# A minibinder for a cyanobacterial DUF3293 protein

The target is a DUF3293 domain-containing protein from Cyanobacteriota: MSDYNNNSTLDILVKAYTATTYQAIAPKGDILIRIGVHNPDLDLLLNQYGFVSWAFITAWNPASVVLSLSQNQHRHREMIGHLDYTNIPYLEGSGVGDDTDWQPEKSVLALGLNRADAQEIGVLFGQNAVVYGEYKGKPELLWCVV

The starting binder has 68 residues: EIKTREHPAPKDPAQREADRQRAKELFRGIVGARTILDAFERTGEGDPAVVRYLEDLIAELEAEVEAL

Co-folded model of the target and the binder:
Amino acid sequence: MSDYNNNSTLDILVKAYTATTYQAIAPKGDILIRIGVHNPDLDLLLNQYGFVSWAFITAWNPASVVLSLSQNQHRHREMIGHLDYTNIPYLEGSGVGDDTDWQPEKSVLALGLNRADAQEIGVLFGQNAVVYGEYKGKPELLWCVV
Amino acid sequence: EIKTREHPAPKDPAQREADRQRAKELFRGIVGARTILDAFERTGEGDPAVVRYLEDLIAELEAEVEAL
Repeated sequence: MSDYNNNSTLDILVKAYTATTYQAIAPKGDILIRIGVHNPDLDLLLNQYGFVSWAFITAWNPASVVLSLSQNQHRHREMIGHLDYTNIPYLEGSGVGDDTDWQPEKSVLALGLNRADAQEIGVLFGQNAVVYGEYKGKPELLWCVV
Repeated sequence: EIKTREHPAPKDPAQREADRQRAKELFRGIVGARTILDAFERTGEGDPAVVRYLEDLIAELEAEVEAL
């Protein structure tokens, strides 16, 4: 945490997050999201359901602090509860690092929330960043101010 | 399949917004308390009385969520 503003620490996080596939389970098959890469399947999903924006969010391992599987599963359930009771629709998903030794992190593709709402959820669950995008745009890292 | 919660009964828009804001407040409390409990579990240093207080608080807040 203390090195968050260090350029080398930030570069490491950007590199790790960019070297990740953000996978969502959608009715017509998996959507595979990469930062900086326009995704036509996302555009189709957004258009089909009438949304203009999305965020890919995990509750697992806040601030890159590794928690037990049981703790992470409980955090995911709390995030789902938050989405349910704040009326944010979502698809189940996972963040899968290019490094095959990394455990996939259970996540959601949340739909219809704006940039501020996505940041708010990331902050609530202690995340460094969420992935955010808009219709016809490119997925981007959205840093959560702690 | 896109997931969303089915509401028990239709509410007027103002009540739905009030419930949404209350849910945000309740989850801030739940996640905050859980984060402290997780830290105690990791360190083994949690005062039993504080642990019980936080567990009871979470249960109370969760019950309020269920009532929305």

The site has two parts. The binder's N-terminal loop runs alongside the target's Tyr90 strand, near Tyr49, Leu91 and Leu111. Its first helix lies across a helical surface that includes the target's Glu78, His82, Tyr85, Glu120, Leu124 and Phe125.

All structures and effects described here are computed, and none has been confirmed by experiment. Each step makes several swaps in the parent, the best binder so far.

## 1. Positions 3 and 6

Swapping lysine 3 to arginine and glutamate 6 to lysine is expected to weaken the complex greatly. In the parent, Lys3 forms a backbone hydrogen bond with the target's Tyr90 and rests against Tyr90 and Glu92, while Glu6 has no steady partner. The variant has no reliable pose, a result these contacts do not explain.

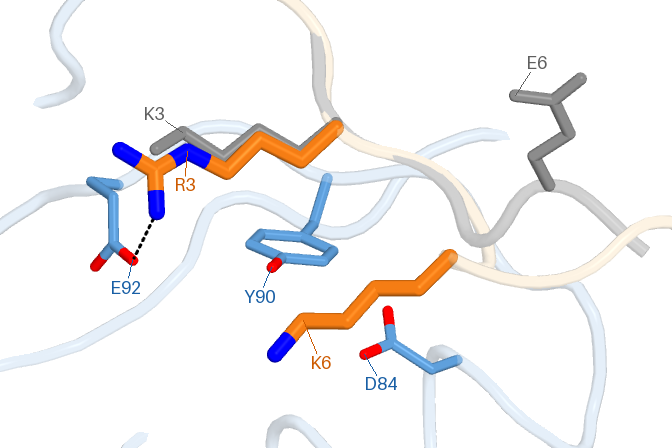
Lysine 3 to arginine and glutamate 6 to lysine near the target's Asp84, Tyr90 and Glu92, with old side chains gray, new ones orange and target residues blue. The close-ups each come from a single predicted structure, whose polar contacts are dashed; only those that persist from model to model count as bonds in the text.

## 2. Positions 9 and 66

In silico, alanine 9 to leucine with glutamate 66 to arginine should raise affinity. Leu9 just reaches the target's Asn87, and Arg66 grazes its Tyr85 as the glutamate did. The binder's Arg5 gains hydrogen bonds to Asn87 and the Tyr85 backbone, and its Glu6 backbone bonds to Asp84, though Lys3 leaves Glu92. The benefit may come from a better-seated loop. This variant becomes the parent.

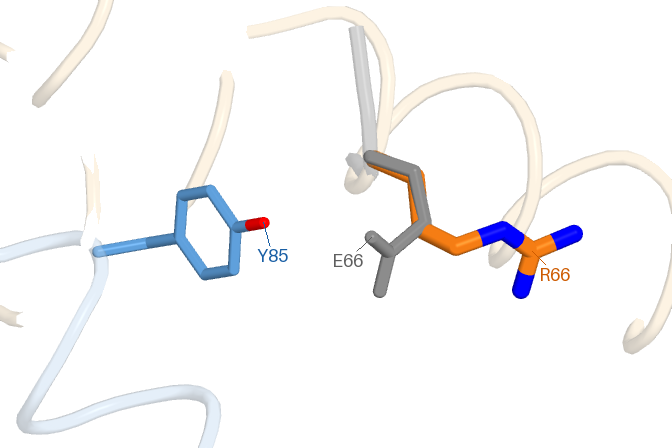
Glutamate 66 to arginine beside the target's Tyr85.

## 3. Positions 2 and 7

With isoleucine 2 to tryptophan and histidine 7 to tyrosine, the modelled binder appears to bind far less tightly. The parent's Ile2 nestles among the target's Tyr49, Leu91 and Leu111, and His7 hydrogen-bonds to its Asp84 and Tyr85. No dependable pose emerges. Tryptophan may be too bulky for that hydrophobic patch, but either swap could be responsible.

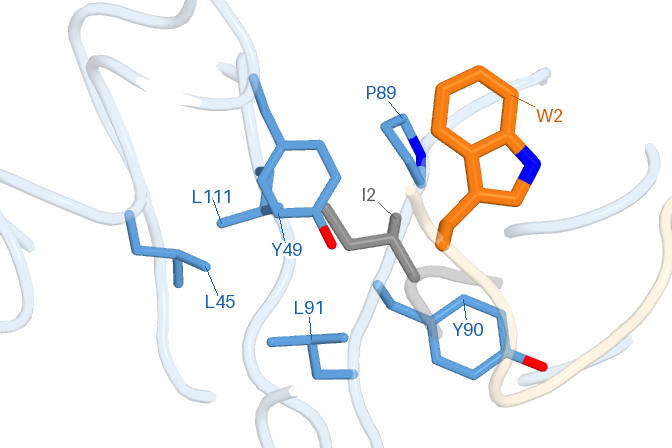
Isoleucine 2 to tryptophan among the target's Tyr49, Leu91 and Leu111.

## 4. Positions 3, 6 and 58

The variant with lysine 3 to arginine, glutamate 6 to lysine and isoleucine 58 to methionine is predicted to be an improved binder, and becomes the parent. Arg3 keeps both contacts with the target's Tyr90, Met58 brushes Glu78, and Leu9 settles against Asn87. Lys6 loses the bond to Asp84, and Arg5 the two it had gained, so contacts hardly explain the improvement. The first two swaps fared badly in step 1, without Leu9, Met58 and Arg66, so their effect seems to depend on context.

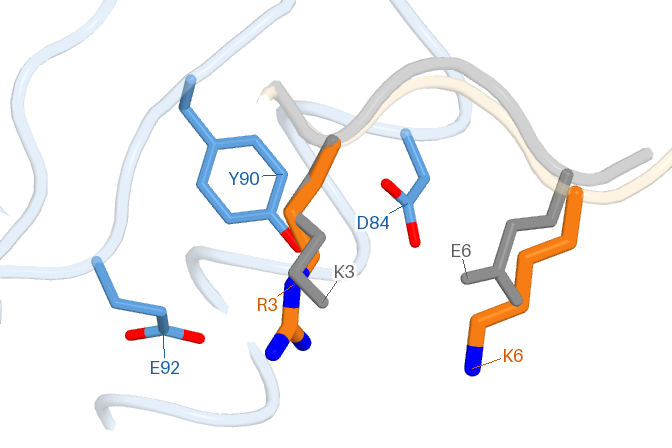
Lysine 3 to arginine and glutamate 6 to lysine near the target's Asp84, Tyr90 and Glu92.

## 5. Positions 3, 30 and 62

In simulations, the variant with arginine 3 to leucine, isoleucine 30 to arginine and glutamate 62 to histidine is predicted to bind much less favorably than the parent. Leu3 touches the target's Tyr49, Pro89, Tyr90 and Leu111 but loses the backbone bond to Tyr90. His62 removes a like-charge pairing with the target's Glu78, and Arg30 forms a salt bridge to that glutamate, while the binder's Arg34 loses its own. The new bridge may merely displace the old one, as the loop slips from its strand.

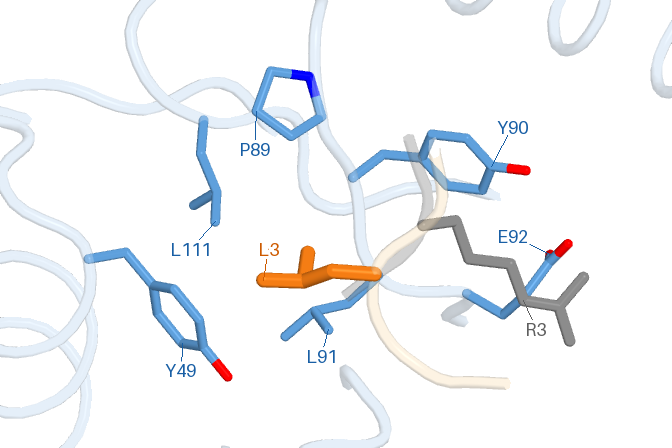
Arginine 3 to leucine near the target's Tyr49, Pro89, Tyr90 and Leu111.

## 6. Positions 1, 9 and 24

Together, glutamate 1 to alanine, leucine 9 to phenylalanine and lysine 24 to glutamate are expected to weaken the complex sharply. Residue 1 remains peripheral, and Phe9 loses leucine's contact with the target's Asn87. Glu24 gives up lysine's salt bridge to the target's Glu120 and lies against His82 and Thr86, hydrogen-bonding to the histidine. Reversing a charge beside an acidic patch is a plausible cause.

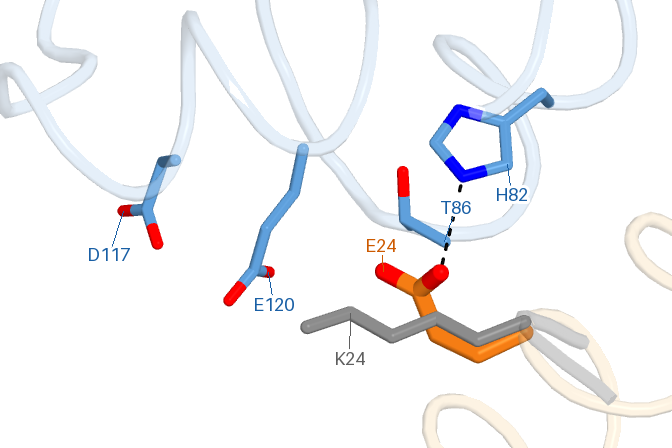
Lysine 24 to glutamate near the target's His82, Thr86, Asp117 and Glu120.

## 7. Positions 30, 31 and 34

By computation, isoleucine 30 to phenylalanine, valine 31 to isoleucine and arginine 34 to phenylalanine should lower affinity greatly. On the parent's first helix, Ile30 leans on the target's Glu78, Val31 fits against Leu124 and Phe125, and Arg34 lies along His74 while pairing with Glu78. The variant cannot be placed with confidence. Phenylalanine cannot form that salt bridge, and the added bulk may crowd the helix.

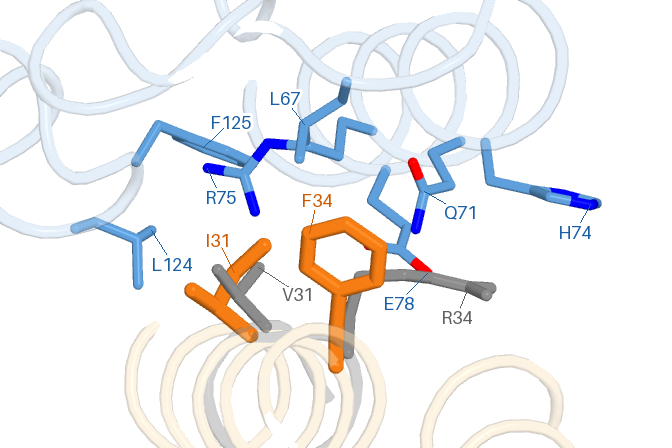
Arginine 34 to phenylalanine and valine 31 to isoleucine, overlaid on the parent's pose, near the target's His74, Glu78, Leu124 and Phe125.

## 8. Positions 3 and 58

With arginine 3 to histidine and methionine 58 to lysine, the modelled binder appears to bind about as tightly. His3 preserves the backbone bond and packing with the target's Tyr90. Lys58, on the second helix, adds a salt bridge to the target's Glu78 without evident benefit, perhaps because exposed charges are already well solvated by water. The parent stays.

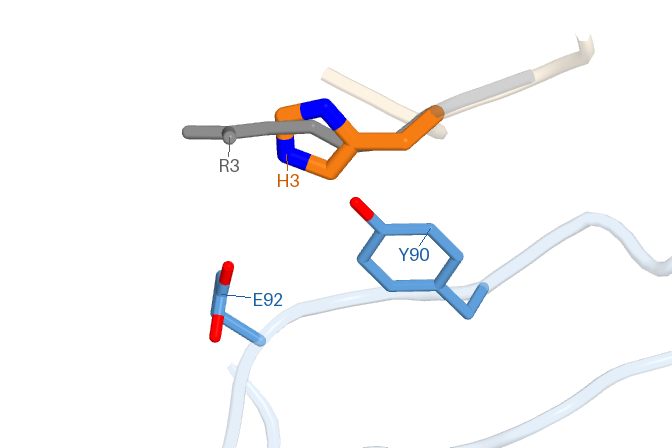
Arginine 3 to histidine beside the target's Tyr90 and Glu92.

## 9. Positions 2, 23 and 31

The variant with isoleucine 2 to aspartate, alanine 23 to valine and valine 31 to glutamate is predicted to be a severely compromised binder. It has no convincing pose. Ile2 and Val31 both cover hydrophobic target surface, where a carboxylate would probably shed water without finding a partner. Valine may also be too large where Ala23 meets the target's Tyr85.

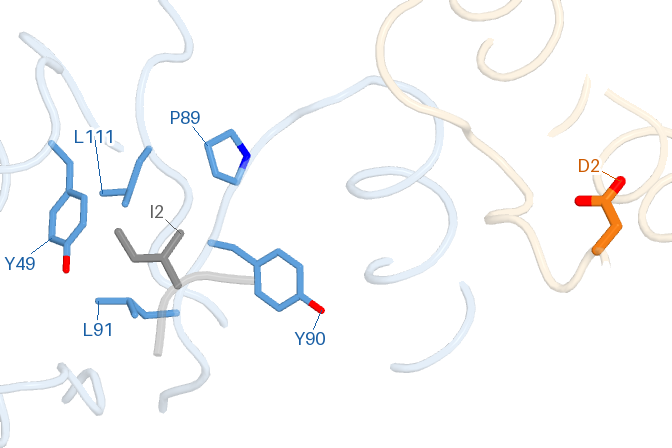
Isoleucine 2 to aspartate, overlaid on the parent's pose, among the target's Tyr49, Leu91 and Leu111.

## 10. Positions 1 and 58

In simulations, the variant with glutamate 1 to methionine and methionine 58 to arginine is predicted to bind about as favorably as the parent, which is retained. Met1 skims the target's Pro27, Tyr90 and Leu91 as glutamate did, and now Ile25 too. Arg58, like methionine, only grazes the target's Glu78. Such marginal contacts may explain why both positions accept different chemistry.

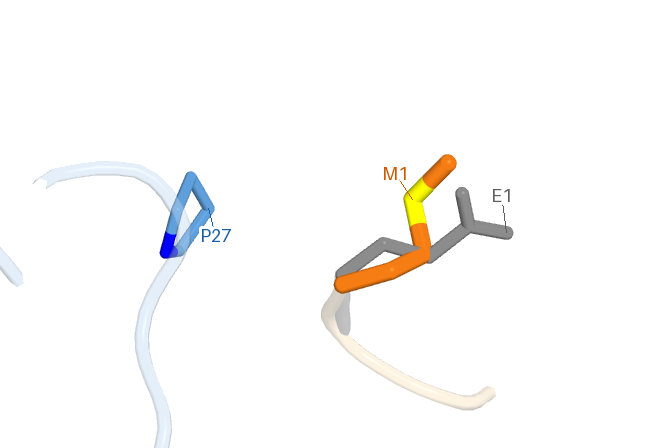
Glutamate 1 to methionine beside the target's Pro27.

## 11. Positions 5, 62 and 65

Arginine 5 to leucine, glutamate 62 to leucine and valine 65 to phenylalanine are expected to weaken the complex drastically. In the parent, Arg5 lies over the target's Asp84 and Tyr85, Val65 also meets Tyr85, and Glu62 sits near the like-charged Glu78. The variant yields no trustworthy pose. Any relief from repulsion may be outweighed by losing arginine's polar end or crowding Tyr85.

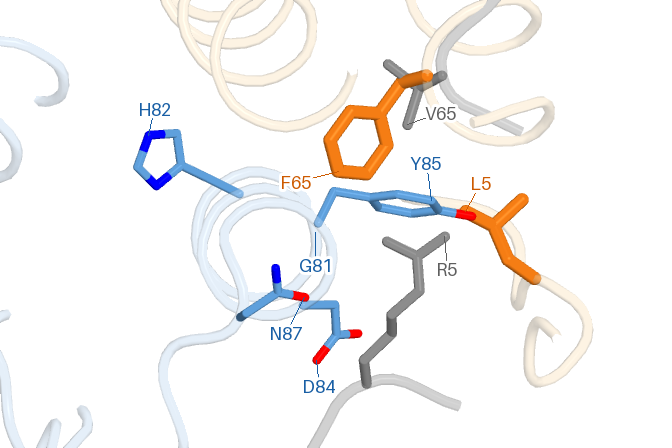
Arginine 5 to leucine and valine 65 to phenylalanine, overlaid on the parent's pose, near the target's Asp84, Tyr85 and Asn87.

## 12. Positions 24, 27 and 68

In silico, lysine 24 to serine, phenylalanine 27 to leucine and leucine 68 to tyrosine should lower affinity steeply. The parent's Phe27 spans the target's Glu78, Gly81, His82 and Tyr85, with Lys24 bridging to Glu120 and Leu68 touching Tyr85. The variant's placement is uncertain. Glycine leaves room for a flat ring that leucine may fill poorly, and serine has no charge to offer Glu120.

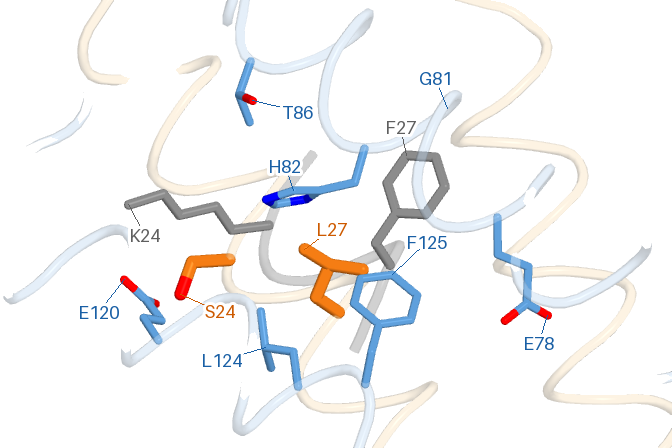
Phenylalanine 27 to leucine and lysine 24 to serine near the target's Glu78, Gly81, His82 and Glu120.

## 13. Positions 3, 7 and 39

With arginine 3 to histidine, histidine 7 to lysine and alanine 39 to glutamate, the modelled binder appears to bind more tightly. His3 holds the target's Tyr90 as arginine did, and neither Lys7 nor Glu39 has a steady partner. Hydrogen bonds appear from the binder's Arg5, Lys6 and Asp38 to the target's Asn87, Asp84 and Gln71 respectively, while Arg28 leaves Leu124. The benefit seems indirect and cannot be assigned to one swap. All three are carried forward.

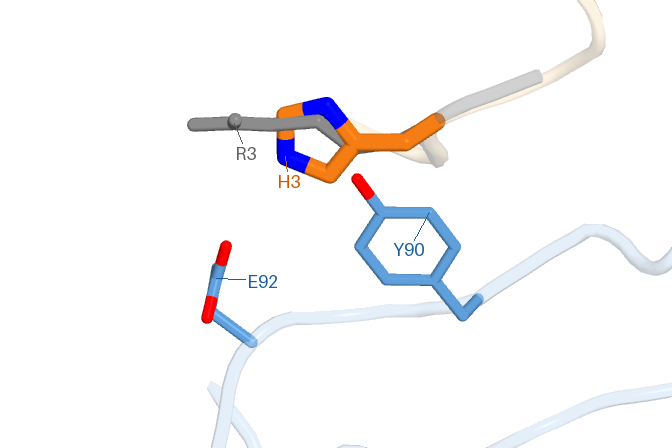
Arginine 3 to histidine beside the target's Tyr90 and Glu92.

## 14. Positions 27 and 28

The variant with phenylalanine 27 to tyrosine and arginine 28 to histidine is predicted to be roughly equivalent to the parent, which stays. Tyr27 retains phenylalanine's contacts, suggesting that the ring is what matters. His28 trades a salt bridge with the target's Glu120 for packing against Leu124, so that bridge appears replaceable.

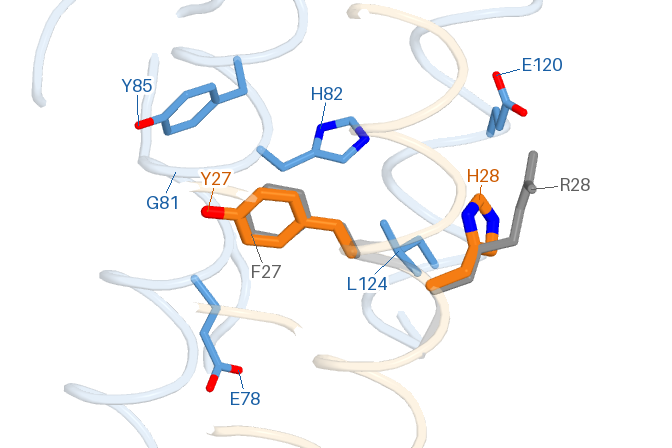
Phenylalanine 27 to tyrosine and arginine 28 to histidine near the target's His82, Tyr85, Glu120 and Leu124.

## 15. Positions 3, 5 and 38

In simulations, the variant with histidine 3 to tyrosine, arginine 5 to tryptophan and aspartate 38 to glutamate is predicted to bind less favorably than the parent. Tyr3 keeps the target's Tyr90 and adds Glu92. Trp5 still covers Asp84 and Tyr85 but loses the hydrogen bond to Asn87. Glu38 retains the salt bridge to the target's Arg75 but not the backbone bond to Gln71. The binder's Lys6, Leu9 and Glu41 also lose contacts, so larger side chains may unsettle both ends of the interface.

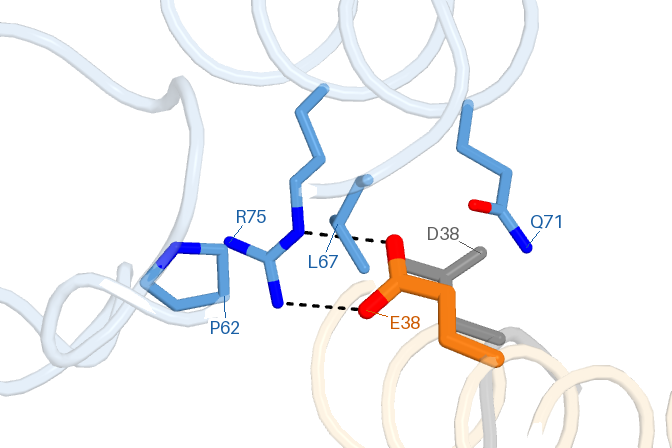
Aspartate 38 to glutamate near the target's Leu67, Gln71 and Arg75.

## 16. Positions 24, 35 and 56

Lysine 24 to arginine, threonine 35 to alanine and aspartate 56 to glutamate are expected to weaken the complex, so the parent stands. Lys24 pairs with both Asp117 and Glu120 of the target, whereas Arg24 pairs only with Glu120. Ala35 loses a faint touch on the target's Arg75, and residue 56 stays off the interface. The lost bridge is a likely contributor, suggesting that geometry matters as well as charge.

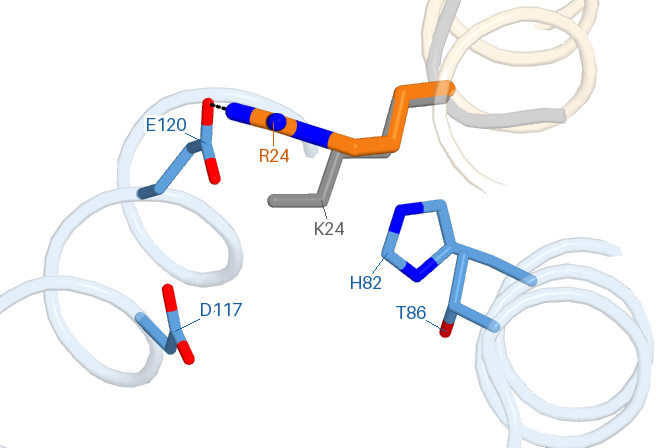
Lysine 24 to arginine near the target's Asp117 and Glu120.

## What the target wants

The best design comes from step 13 and is predicted to bind far better than the start, with a confidently modelled interface. It carries His3, Lys6, Lys7, Leu9, Glu39, Met58 and Arg66.

Its sequence is: EIHTRKKPLPKDPAQREADRQRAKELFRGIVGARTILDEFERTGEGDPAVVRYLEDLMAELEAEVRAL

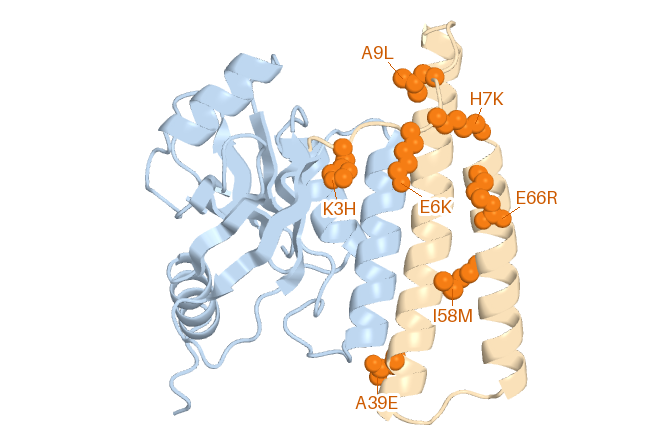
The final complex, with the target pale blue, the binder pale orange and side chains that differ from the start as orange spheres.

Because swaps come in groups, individual preferences are inferences. In the binder's loop, the predictions favor a medium-sized aliphatic residue at 2 for the target's Tyr49, Leu91 and Leu111. They also favor a residue at 3 that preserves the backbone bond to Tyr90, and arginine at 5 across Asp84, Tyr85 and Asn87.

On the first helix, they favor an aromatic ring at 27 over the target's Gly81, and compact nonpolar side chains at 23, 30 and 31. Around these, the binder's Lys24 pairs with Asp117 and Glu120, Arg34 with Glu78, and Asp38 with Arg75. Positions 1, 28 and 58 appear tolerant.

The predictions disfavor acids on the hydrophobic patches or at binder position 24, and extra bulk at snug contacts, including those around the target's Tyr85. They give no support to adding further salt bridges to its Glu78.